A site made largely of exposed β-strands poses a double problem: a binder must meet the backbone hydrogen-bonding groups in register while fitting its side chains among hydrophobic and charged neighbours. The DUF4258 domain-containing protein from Heteroderinae presented such a site to a 66-residue minibinder. All structures and binding effects described here were computed, not measured, and may be mistaken.

Target sequence: MASTEKKVRGRPKNALAWTNVTVFLRIFRAKNDFLWSGNDIQWSMEPLAERFGILRIRKNAKVCNLKKKAIGQFAKEFKSAKLKVEAIFMHPENSLTGERKSLQVDVNLPVERGMEYTLILYMVDE

Starting binder: MSRDEFRIAVRRNRFVLRRTRRGWAIGPASDEDDPVDALVVARVEDGRLIVDVDEDGEVERVVLPL

Structure prediction before any mutation:
């Protein structure tokens, strides 16, 4: 019973240790309720729920850490055990054209500072 | 009455939510403002944009019509 590590104390005060990312969660009722082609996020299906905003995360975090934290912060009413992640996309801006792309990312990639991520999720019924 | 830009100001946090063809974008409200120092959770529900801004457990909600 050593929960004395009140996690608040462990929060670093060093601004260099943290960064912000923008996240978008598209939550579908079931796995078959969404479609996407290549790197395009579903264009014709409406999700059951959308959540989006700004999440603070450690600069050395990986996309798998982002996934867990985003679900825990943005989908609290869905208990994490009822949601599965189908895919994660990042949306870098093309510096030459200013256009944003959608690129599927592996959970082992590092999180990029100031990047925008979209998580495609679906509910798993009991 | 097509709105595609929503300015949010909650305490010291200022930012803009923008509707885009592929969803939403979030950006700074001003070049001079510090980055948002809060958890921001937004959603669309029943034709309304609902934005919760959470600073260390102190949540303020802004509700704007779409």
């Amino acid at each position: 019973m050593a929960s004395t590590e009140k996690k608040v104390r462990g929060r670093p005060k060093n601004a260099l240790a943290w960064t912000n990312v923008t996240v978008f969660l598209r939550i579908f009722r079931a796995k078959n309720d969404f479609l996407w082609s290549g790197n395009d996020i579903q264009w014709s299906m409406e999700p059951l729920a959308e959540r989006f905003g700004i999440l603070r995360i450690r600069k050395n975090a990986k996309v798998c850490n982002l996934k867990k934290k985003a679900i825990g912060q943005f989908a609290k009413e869905f208990k994490s055990a009822k949601l599965k992640v189908e895919a994660i996309f990042m949306h870098p801006e093309n510096s030459l054209t200013g256009e944003r792309k959608s690129l599927q990312v592996d959970v082992n990639l590092p999180v990029e500072r100031g990047m925008e991520y979209t998580l495609i999720l679906y509910m798993v019924d009991e | 009455m097509s709105r595609d830009e929503f300015r949010i100001a909650v305490r010291r946090n200022r930012f803009v939510l923008r509707r885009t063809r592929r969803g939403w974008a979030i950006g700074p409200a001003s070049d001079e403002d510090d980055p948002v120092d809060a958890l921001v959770v937004a959603r669309v529900e029943d034709g309304r944009l609902i934005v919760d801004v959470d600073e260390d457990g102190e949540v303020e909600r802004v509700v704007l019509p779409l």

In the starting model, Val40 and Ala42 on the binder's fourth strand paired with the backbone of target Ile54 and Phe52. The third strand lay against the target's sheet, and loops supplied polar contacts. Each mutant was made from, and compared with, the best design so far, called the incumbent.

## Mutant 1: L39I

The predicted effect of L39I on target engagement was a large reduction. Binder Leu39, on the fourth strand, had rested against Gln73 and Phe74 of a target helix, whereas the mutant could not be placed reliably. Isoleucine is equally large but branches nearer the backbone, so shape may have been the difficulty. Leucine stayed.

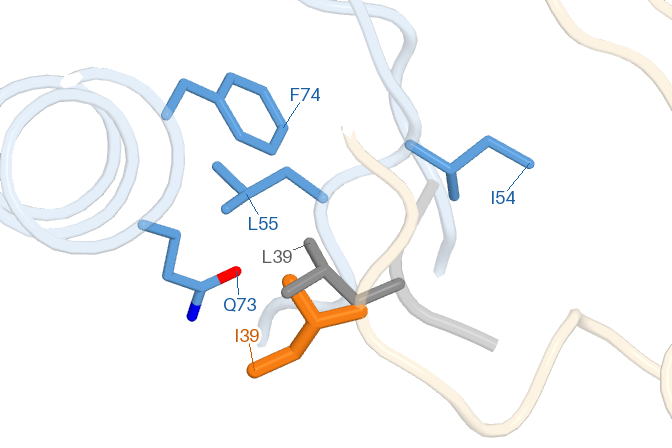
L39I is shown with the old side chain in gray, the new one in orange, and target Ile54, Leu55, Gln73 and Phe74 in blue. Each close-up shows one of several predicted models, with close polar atoms joined by dashes; the text counts only contacts that most of the models share.

## Mutant 2: R43H

The R43H variant was predicted to bind about as well as the incumbent. Binder Arg43, on the fourth strand, had lain against target Arg51, bringing two positive charges together. Histidine kept the contact without that pairing, which suggested that relieving the repulsion was not enough by itself. The change was not adopted.

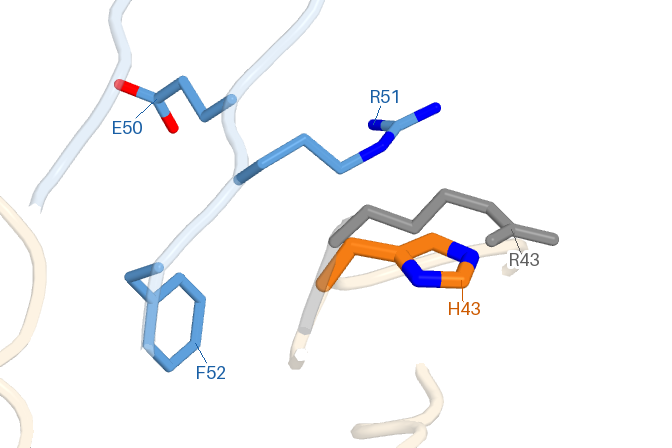
R43H is shown beside target Glu50, Arg51 and Phe52.

## Mutant 3: A38L and A42D

Swapped into the incumbent, A38L and A42D severely impaired predicted binding and were discarded. Binder Ala38, in a loop, had only grazed target Ile54, while Ala42 had both hydrogen-bonded and packed with target Phe52. No dependable complex emerged. A carboxylate pressed against an aromatic ring was a plausible cause, although the two changes were not separated.

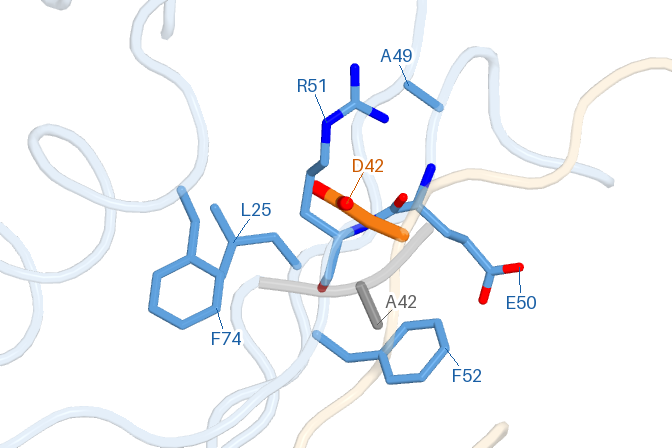
A42D is overlaid on the earlier design's pose, near target Arg51, Phe52 and Phe74.

## Mutant 4: I26V

I26V in the binder was predicted to strengthen binding. Although one carbon shorter, valine preserved this third-strand position's contacts with target Thr22, Gly53 and Ile54. Elsewhere, binder Arg22 gained a salt bridge to target Glu116 while approaching the like-charged target Arg100. The smaller side chain may have let the binder settle more comfortably against the sheet. This mutant became the incumbent.

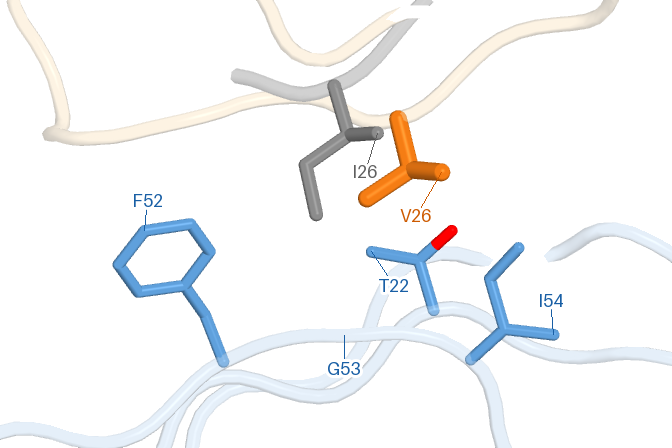
I26V is shown against target Thr22, Phe52, Gly53 and Ile54.

## Mutant 5: R12W and V40P

With R12W and V40P, modelled engagement fell far below the incumbent's, and neither was kept. Binder loop residue Arg12 had been near target Arg11, but tryptophan found no lasting partner. Binder Pro40 retained packing and a backbone hydrogen bond with target Ile54, yet the binder shifted and its Leu39 left target Phe74. Proline lacks an amide hydrogen and restricts the backbone, so it may have distorted the paired strand.

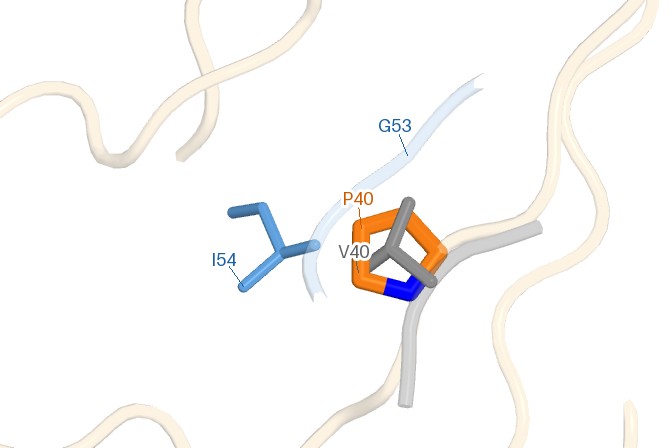
V40P is shown beside target Gly53 and Ile54.

## Mutant 6: L39S, R43H and R61Q

The variant carrying L39S, R43H and R61Q was predicted to bind far worse and was set aside. Binder Ser39 exchanged leucine's packing against the target helix for hydrogen bonds to target Gln73 and the backbone of target Arg56. Binder His43 still touched target Arg51, and position 61 remained out of contact. Since R43H alone had been neutral, the lost leucine packing was the likeliest cause.

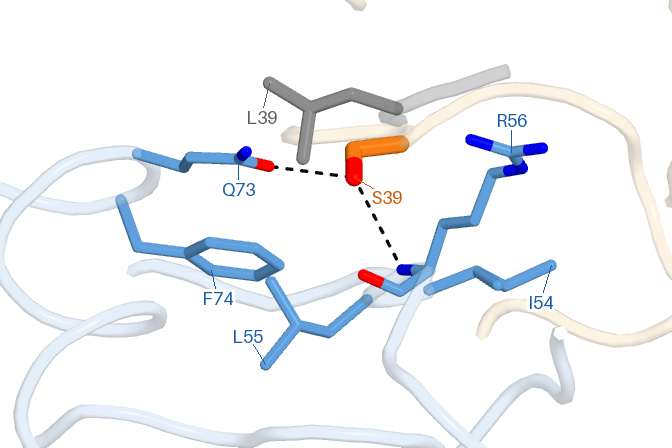
L39S is shown near target Arg56, Gln73 and Phe74.

## Mutant 7: W24Y and D37Q

Introduced into the incumbent, W24Y and D37Q greatly impaired computed binding. Binder Trp24, on the third strand, had nestled against target Phe24 and Phe52, and binder loop residue Asp37 had formed a salt bridge with target Arg56. The mutant had no convincing bound arrangement. The smaller ring, the missing charge or both could have been responsible, and both original residues stayed.

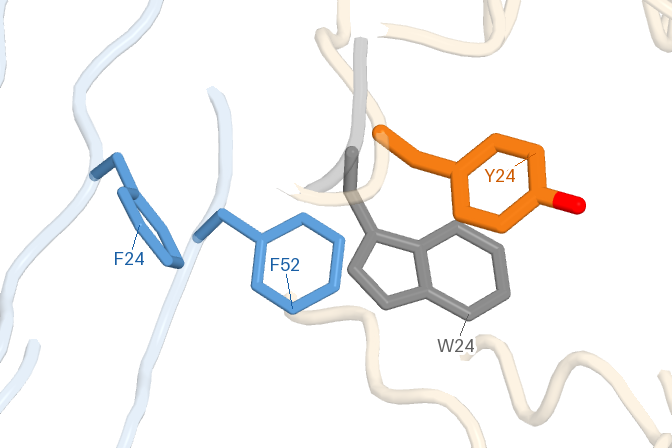
W24Y is shown with target Phe24 and Phe52.

## Mutant 8: V36L

V36L in the binder weakened predicted binding sharply and was rejected. Leucine kept this loop position's backbone hydrogen bond to target Asn20 and its contact with target Ile54. However, neighbouring binder Asp37 lost its salt bridge to target Arg56, while binder Pro35 reached target Thr19. The longer side chain may have repositioned the loop at the expense of the ion pair.

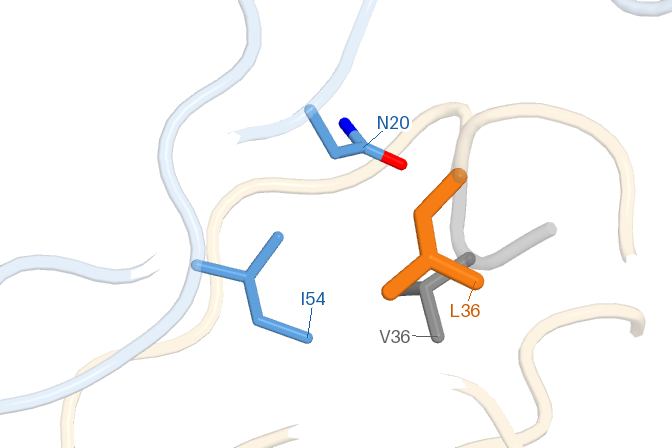
V36L is shown with target Asn20 and Ile54.

## Mutant 9: V26Y

The computed effect of V26Y was a steep loss of target engagement. Binder Val26 had fitted against target Thr22, Gly53 and Ile54, and with tyrosine no trustworthy placement was found. Together with the earlier preference for valine over isoleucine, this suggested a space too shallow for an aromatic ring. Valine was retained.

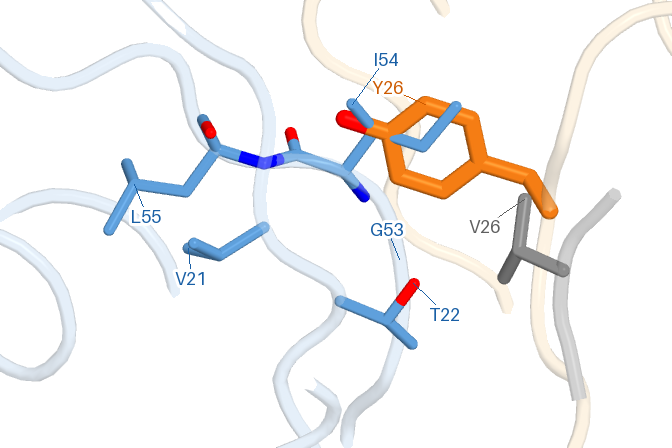
V26Y is overlaid on the earlier design's pose, near target Thr22, Gly53 and Ile54.

## Mutant 10: G27Y and R43W

The variant with G27Y and R43W was predicted to bind better. Binder Gly27, on the third strand, had made no persistent contact, whereas tyrosine lay against target Thr22 and Glu116 and hydrogen-bonded to the latter. Binder Trp43 offered target Arg51 an aromatic surface in place of a like charge. Binder Val26 also gained a backbone hydrogen bond to target Thr22. Either change could have helped, and both entered the incumbent.

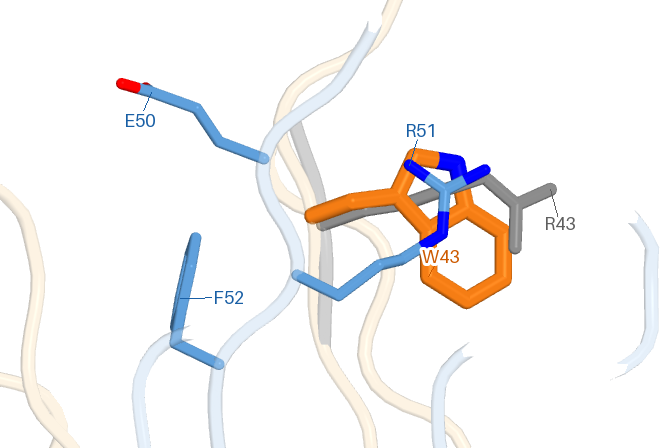
R43W is shown beside target Glu50, Arg51 and Phe52.

## Mutant 11: R21D, Y27R and L39E

Swapped into the incumbent, R21D, Y27R and L39E left predicted binding about the same and were not adopted. Binder Asp21 brushed target Arg26, and binder Arg27 formed a salt bridge with target Glu116, though close to target Arg100. Binder Glu39 gave up target Phe74 but lay along target Leu55, Arg56 and Gln73, hydrogen-bonded to that arginine's backbone and paired with target Lys69. Unlike serine, glutamate may have been long enough to combine packing with polar bonds, although gains and losses among the changes could have cancelled.

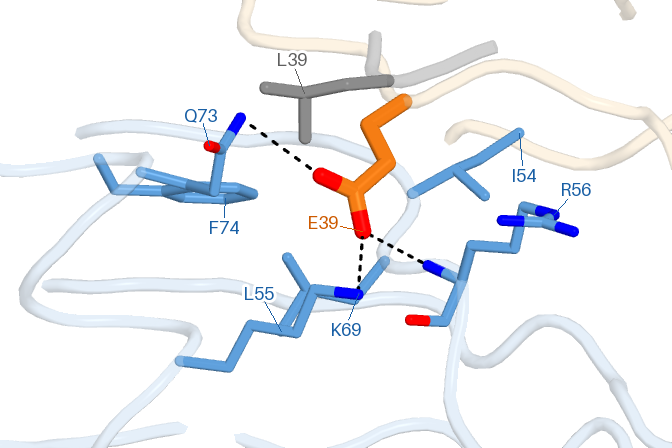
L39E is shown among target Leu55, Arg56, Lys69, Gln73 and Phe74.

## Mutant 12: P35G, V36F and V41R

Together, P35G, V36F and V41R greatly weakened modelled binding and were dropped. In the binder loop, Gly35 lost proline's faint contacts, and Phe36 moved its backbone hydrogen bond from target Asn20 to target Arg56. On the fourth strand, Arg41 still touched target Phe74 but brought a positive charge near target Lys76. Loop flexibility, added bulk and repulsion were all possible costs.

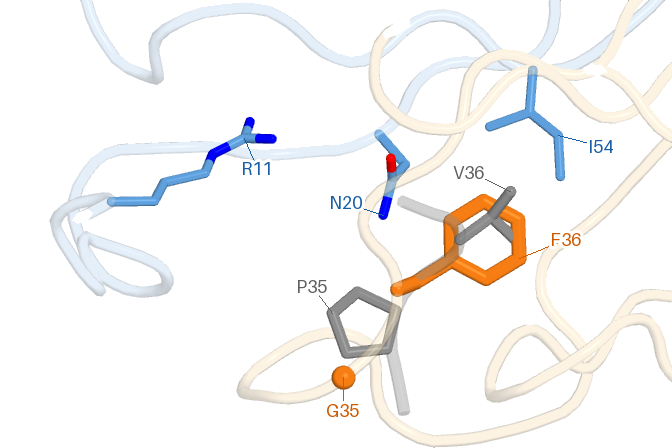
V36F and P35G are shown with target Arg11, Asn20 and Ile54.

## Mutant 13: W24T, V26Y and Y27F

W24T, V26Y and Y27F reduced predicted engagement drastically, leaving the incumbent in place. No reliable complex was obtained. The changes removed the binder ring that had met target Phe52, enlarged the residue facing target Gly53 and deleted the hydroxyl available to target Glu116. V26Y had been highly damaging alone, so little could be inferred about its companions.

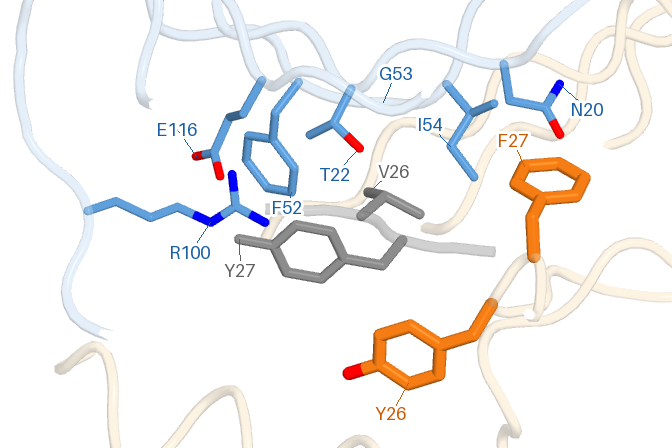
Y27F and V26Y are overlaid on the earlier design's pose, near target Thr22, Gly53, Ile54 and Glu116.

## Mutant 14: D34E and V36L

The D34E and V36L variant was predicted to bind worse and was not kept. Binder Glu34 just reached target Arg11, where aspartate had lacked a steady partner. Binder Leu36 again preserved valine's contacts, and binder Pro35 gained packing against target Trp18 and Thr19. These contacts did not explain the decline, though it agreed with the earlier result for V36L.

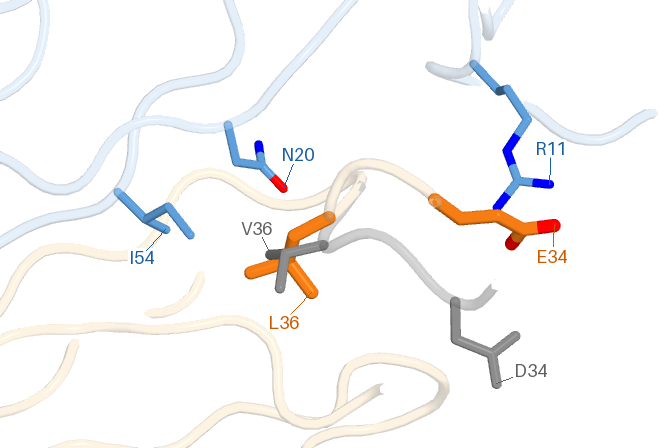
V36L and D34E are shown with target Arg11, Asn20 and Ile54.

## Mutant 15: R22L, D37W and A38D

Placed in the incumbent's loops, R22L, D37W and A38D badly impaired computed binding and were discarded. Binder Leu22 still touched target His91 but could not form arginine's salt bridge to target Glu116. Binder Trp37 traded the bridge to target Arg56 for packing against target Asn20, Ile54 and Arg56, while Asp38 of the binder made only marginal contact. The added hydrophobic surface apparently did not repay the lost ion pairs.

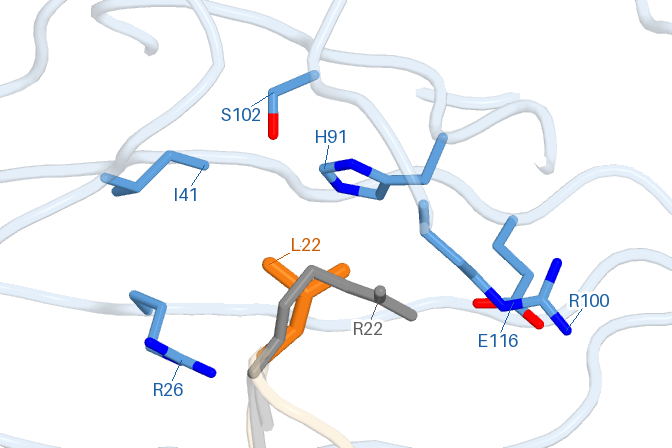
R22L is shown among target Arg26, His91, Arg100 and Glu116.

## Mutant 16: R12K, R21E and D31P

R12K, R21E and D31P in the binder strengthened predicted binding, and all were carried forward. None of these loop positions held a steady target contact before or after, although binder Pro35 and Asp37 now met target Trp18. Direct contacts at the changed positions therefore offered no explanation. Proline may have stiffened its loop, or the altered charges may have suited the target's basic surface.

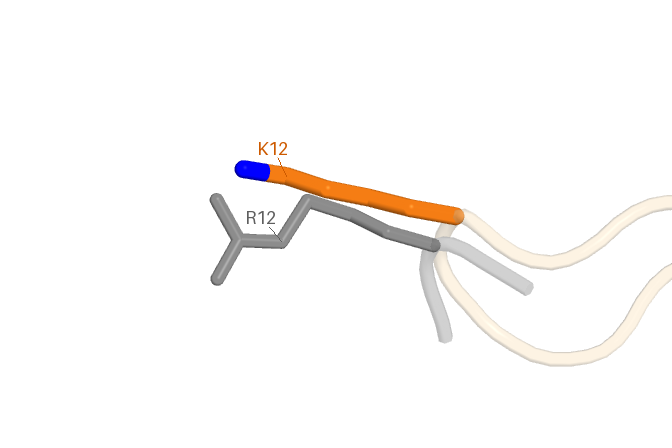
R12K is shown with no target residue close enough to be drawn.

## Mutant 17: A42L

The predicted effect of A42L was a large fall in target engagement. Binder Ala42 had sat against target Phe52 with their backbones hydrogen-bonded, and the leucine mutant could not be docked with confidence. A hydrophobic replacement had now fared as poorly as the mutant containing aspartate, which pointed to lack of room at this position. Alanine stayed.

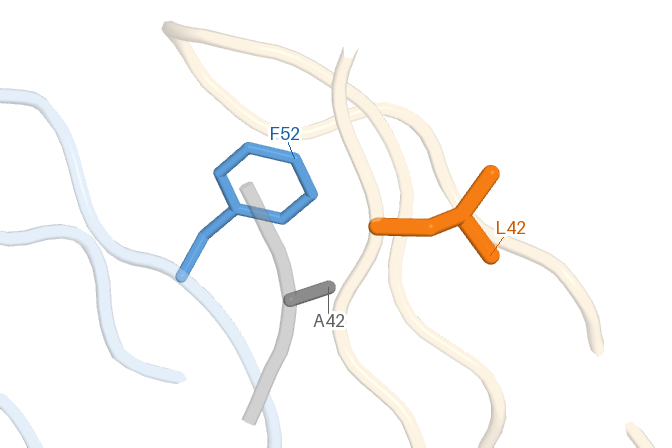
A42L is overlaid on the earlier design's pose, beside target Phe52.

## Mutant 18: Y27M and P35N

The variant with Y27M and P35N was expected to bind worse and was passed over. Binder Met27 only skimmed target Thr22 and Ile54, losing tyrosine's hold on target Glu116, and binder Asn35 lost proline's contact with target Trp18. The binder shifted, and its Val36 no longer hydrogen-bonded to target Asn20. Either ring might have helped to keep it seated.

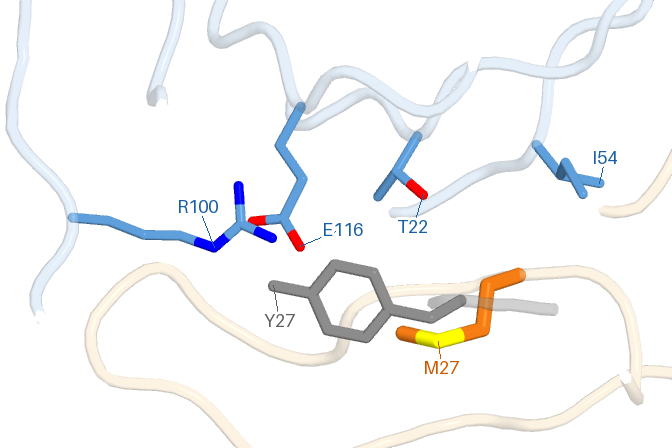
Y27M is shown with target Thr22, Ile54, Arg100 and Glu116.

## Mutant 19: P35V and D56E

Swapped into the incumbent, P35V and D56E impaired modelled binding and were not retained. Binder Val35 touched target Trp18, Thr19 and Arg56, a wider reach than proline's, while the binder's loop position 56 lost a glancing contact with the same arginine. Elsewhere, binder Asp37 left target Trp18, and binder Arg22 lost its backbone hydrogen bond to target Arg26. Proline's restraint on the loop may have mattered more than extra packing.

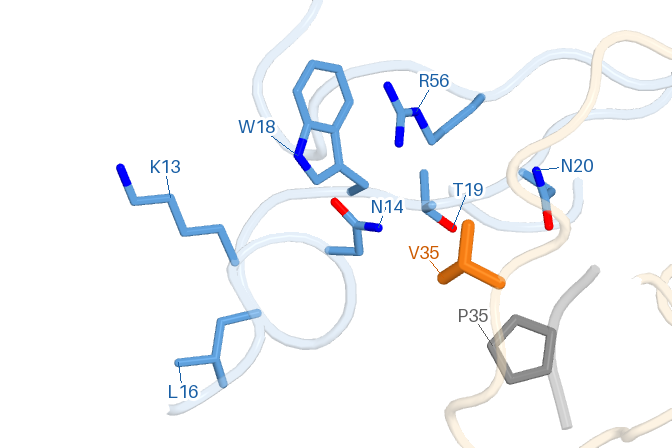
P35V is shown near target Trp18, Thr19, Asn20 and Arg56.

## The resulting design

Mutant 16 was the best design overall and was predicted to bind far better than the start. It carried R12K, R21E, I26V, G27Y, D31P and R43W.

Final binder: MSRDEFRIAVRKNRFVLRRTERGWAVYPASPEDDPVDALVVAWVEDGRLIVDVDEDGEVERVVLPL

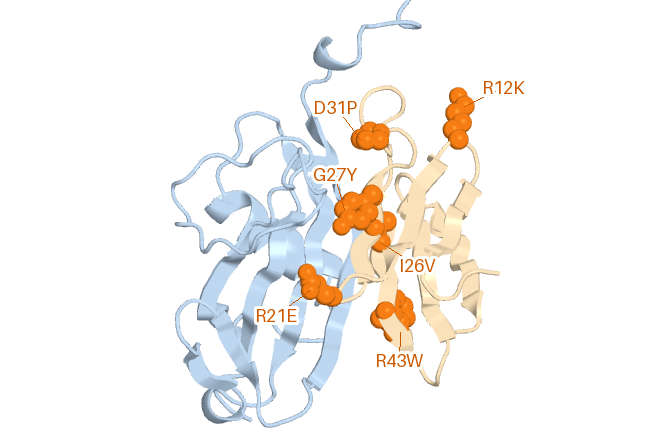
The whole final complex is shown with the target in pale blue, the binder in pale orange and the side chains that differ from the start as orange spheres.

## What the site asked of a binder

The predictions favored a binder strand paired with target Phe52 and Ile54 through binder Ala42 and Val40, with compact side chains where the molecules came closest: alanine at 42 and valine at 26 and 36. Binder Leu39 and Val41 covered target Phe74, while binder Trp24 and Leu49 met target Phe52. Glutamate at 39 was tolerated in one combination, where it reached target Lys69.

Around that core, the models favored binder Tyr27 and Trp43, introduced together, against target Glu116 and Arg51. The best design also held salt bridges from binder Arg22 to target Glu116 and from binder Asp37 to target Arg56, with binder Pro35 against target Trp18. Loop changes outside the interface helped as a group, for uncertain reasons.

The predictions argued most directly against tyrosine at binder position 26, leucine at 36 or 42, and isoleucine at 39. With less certainty, because the changes came in combination, they disfavored proline at 40, aspartate at 42, serine at 39 and loss of the loop salt bridges. Larger side chains appeared acceptable around the edge of the site, provided that the close fit at its centre was preserved.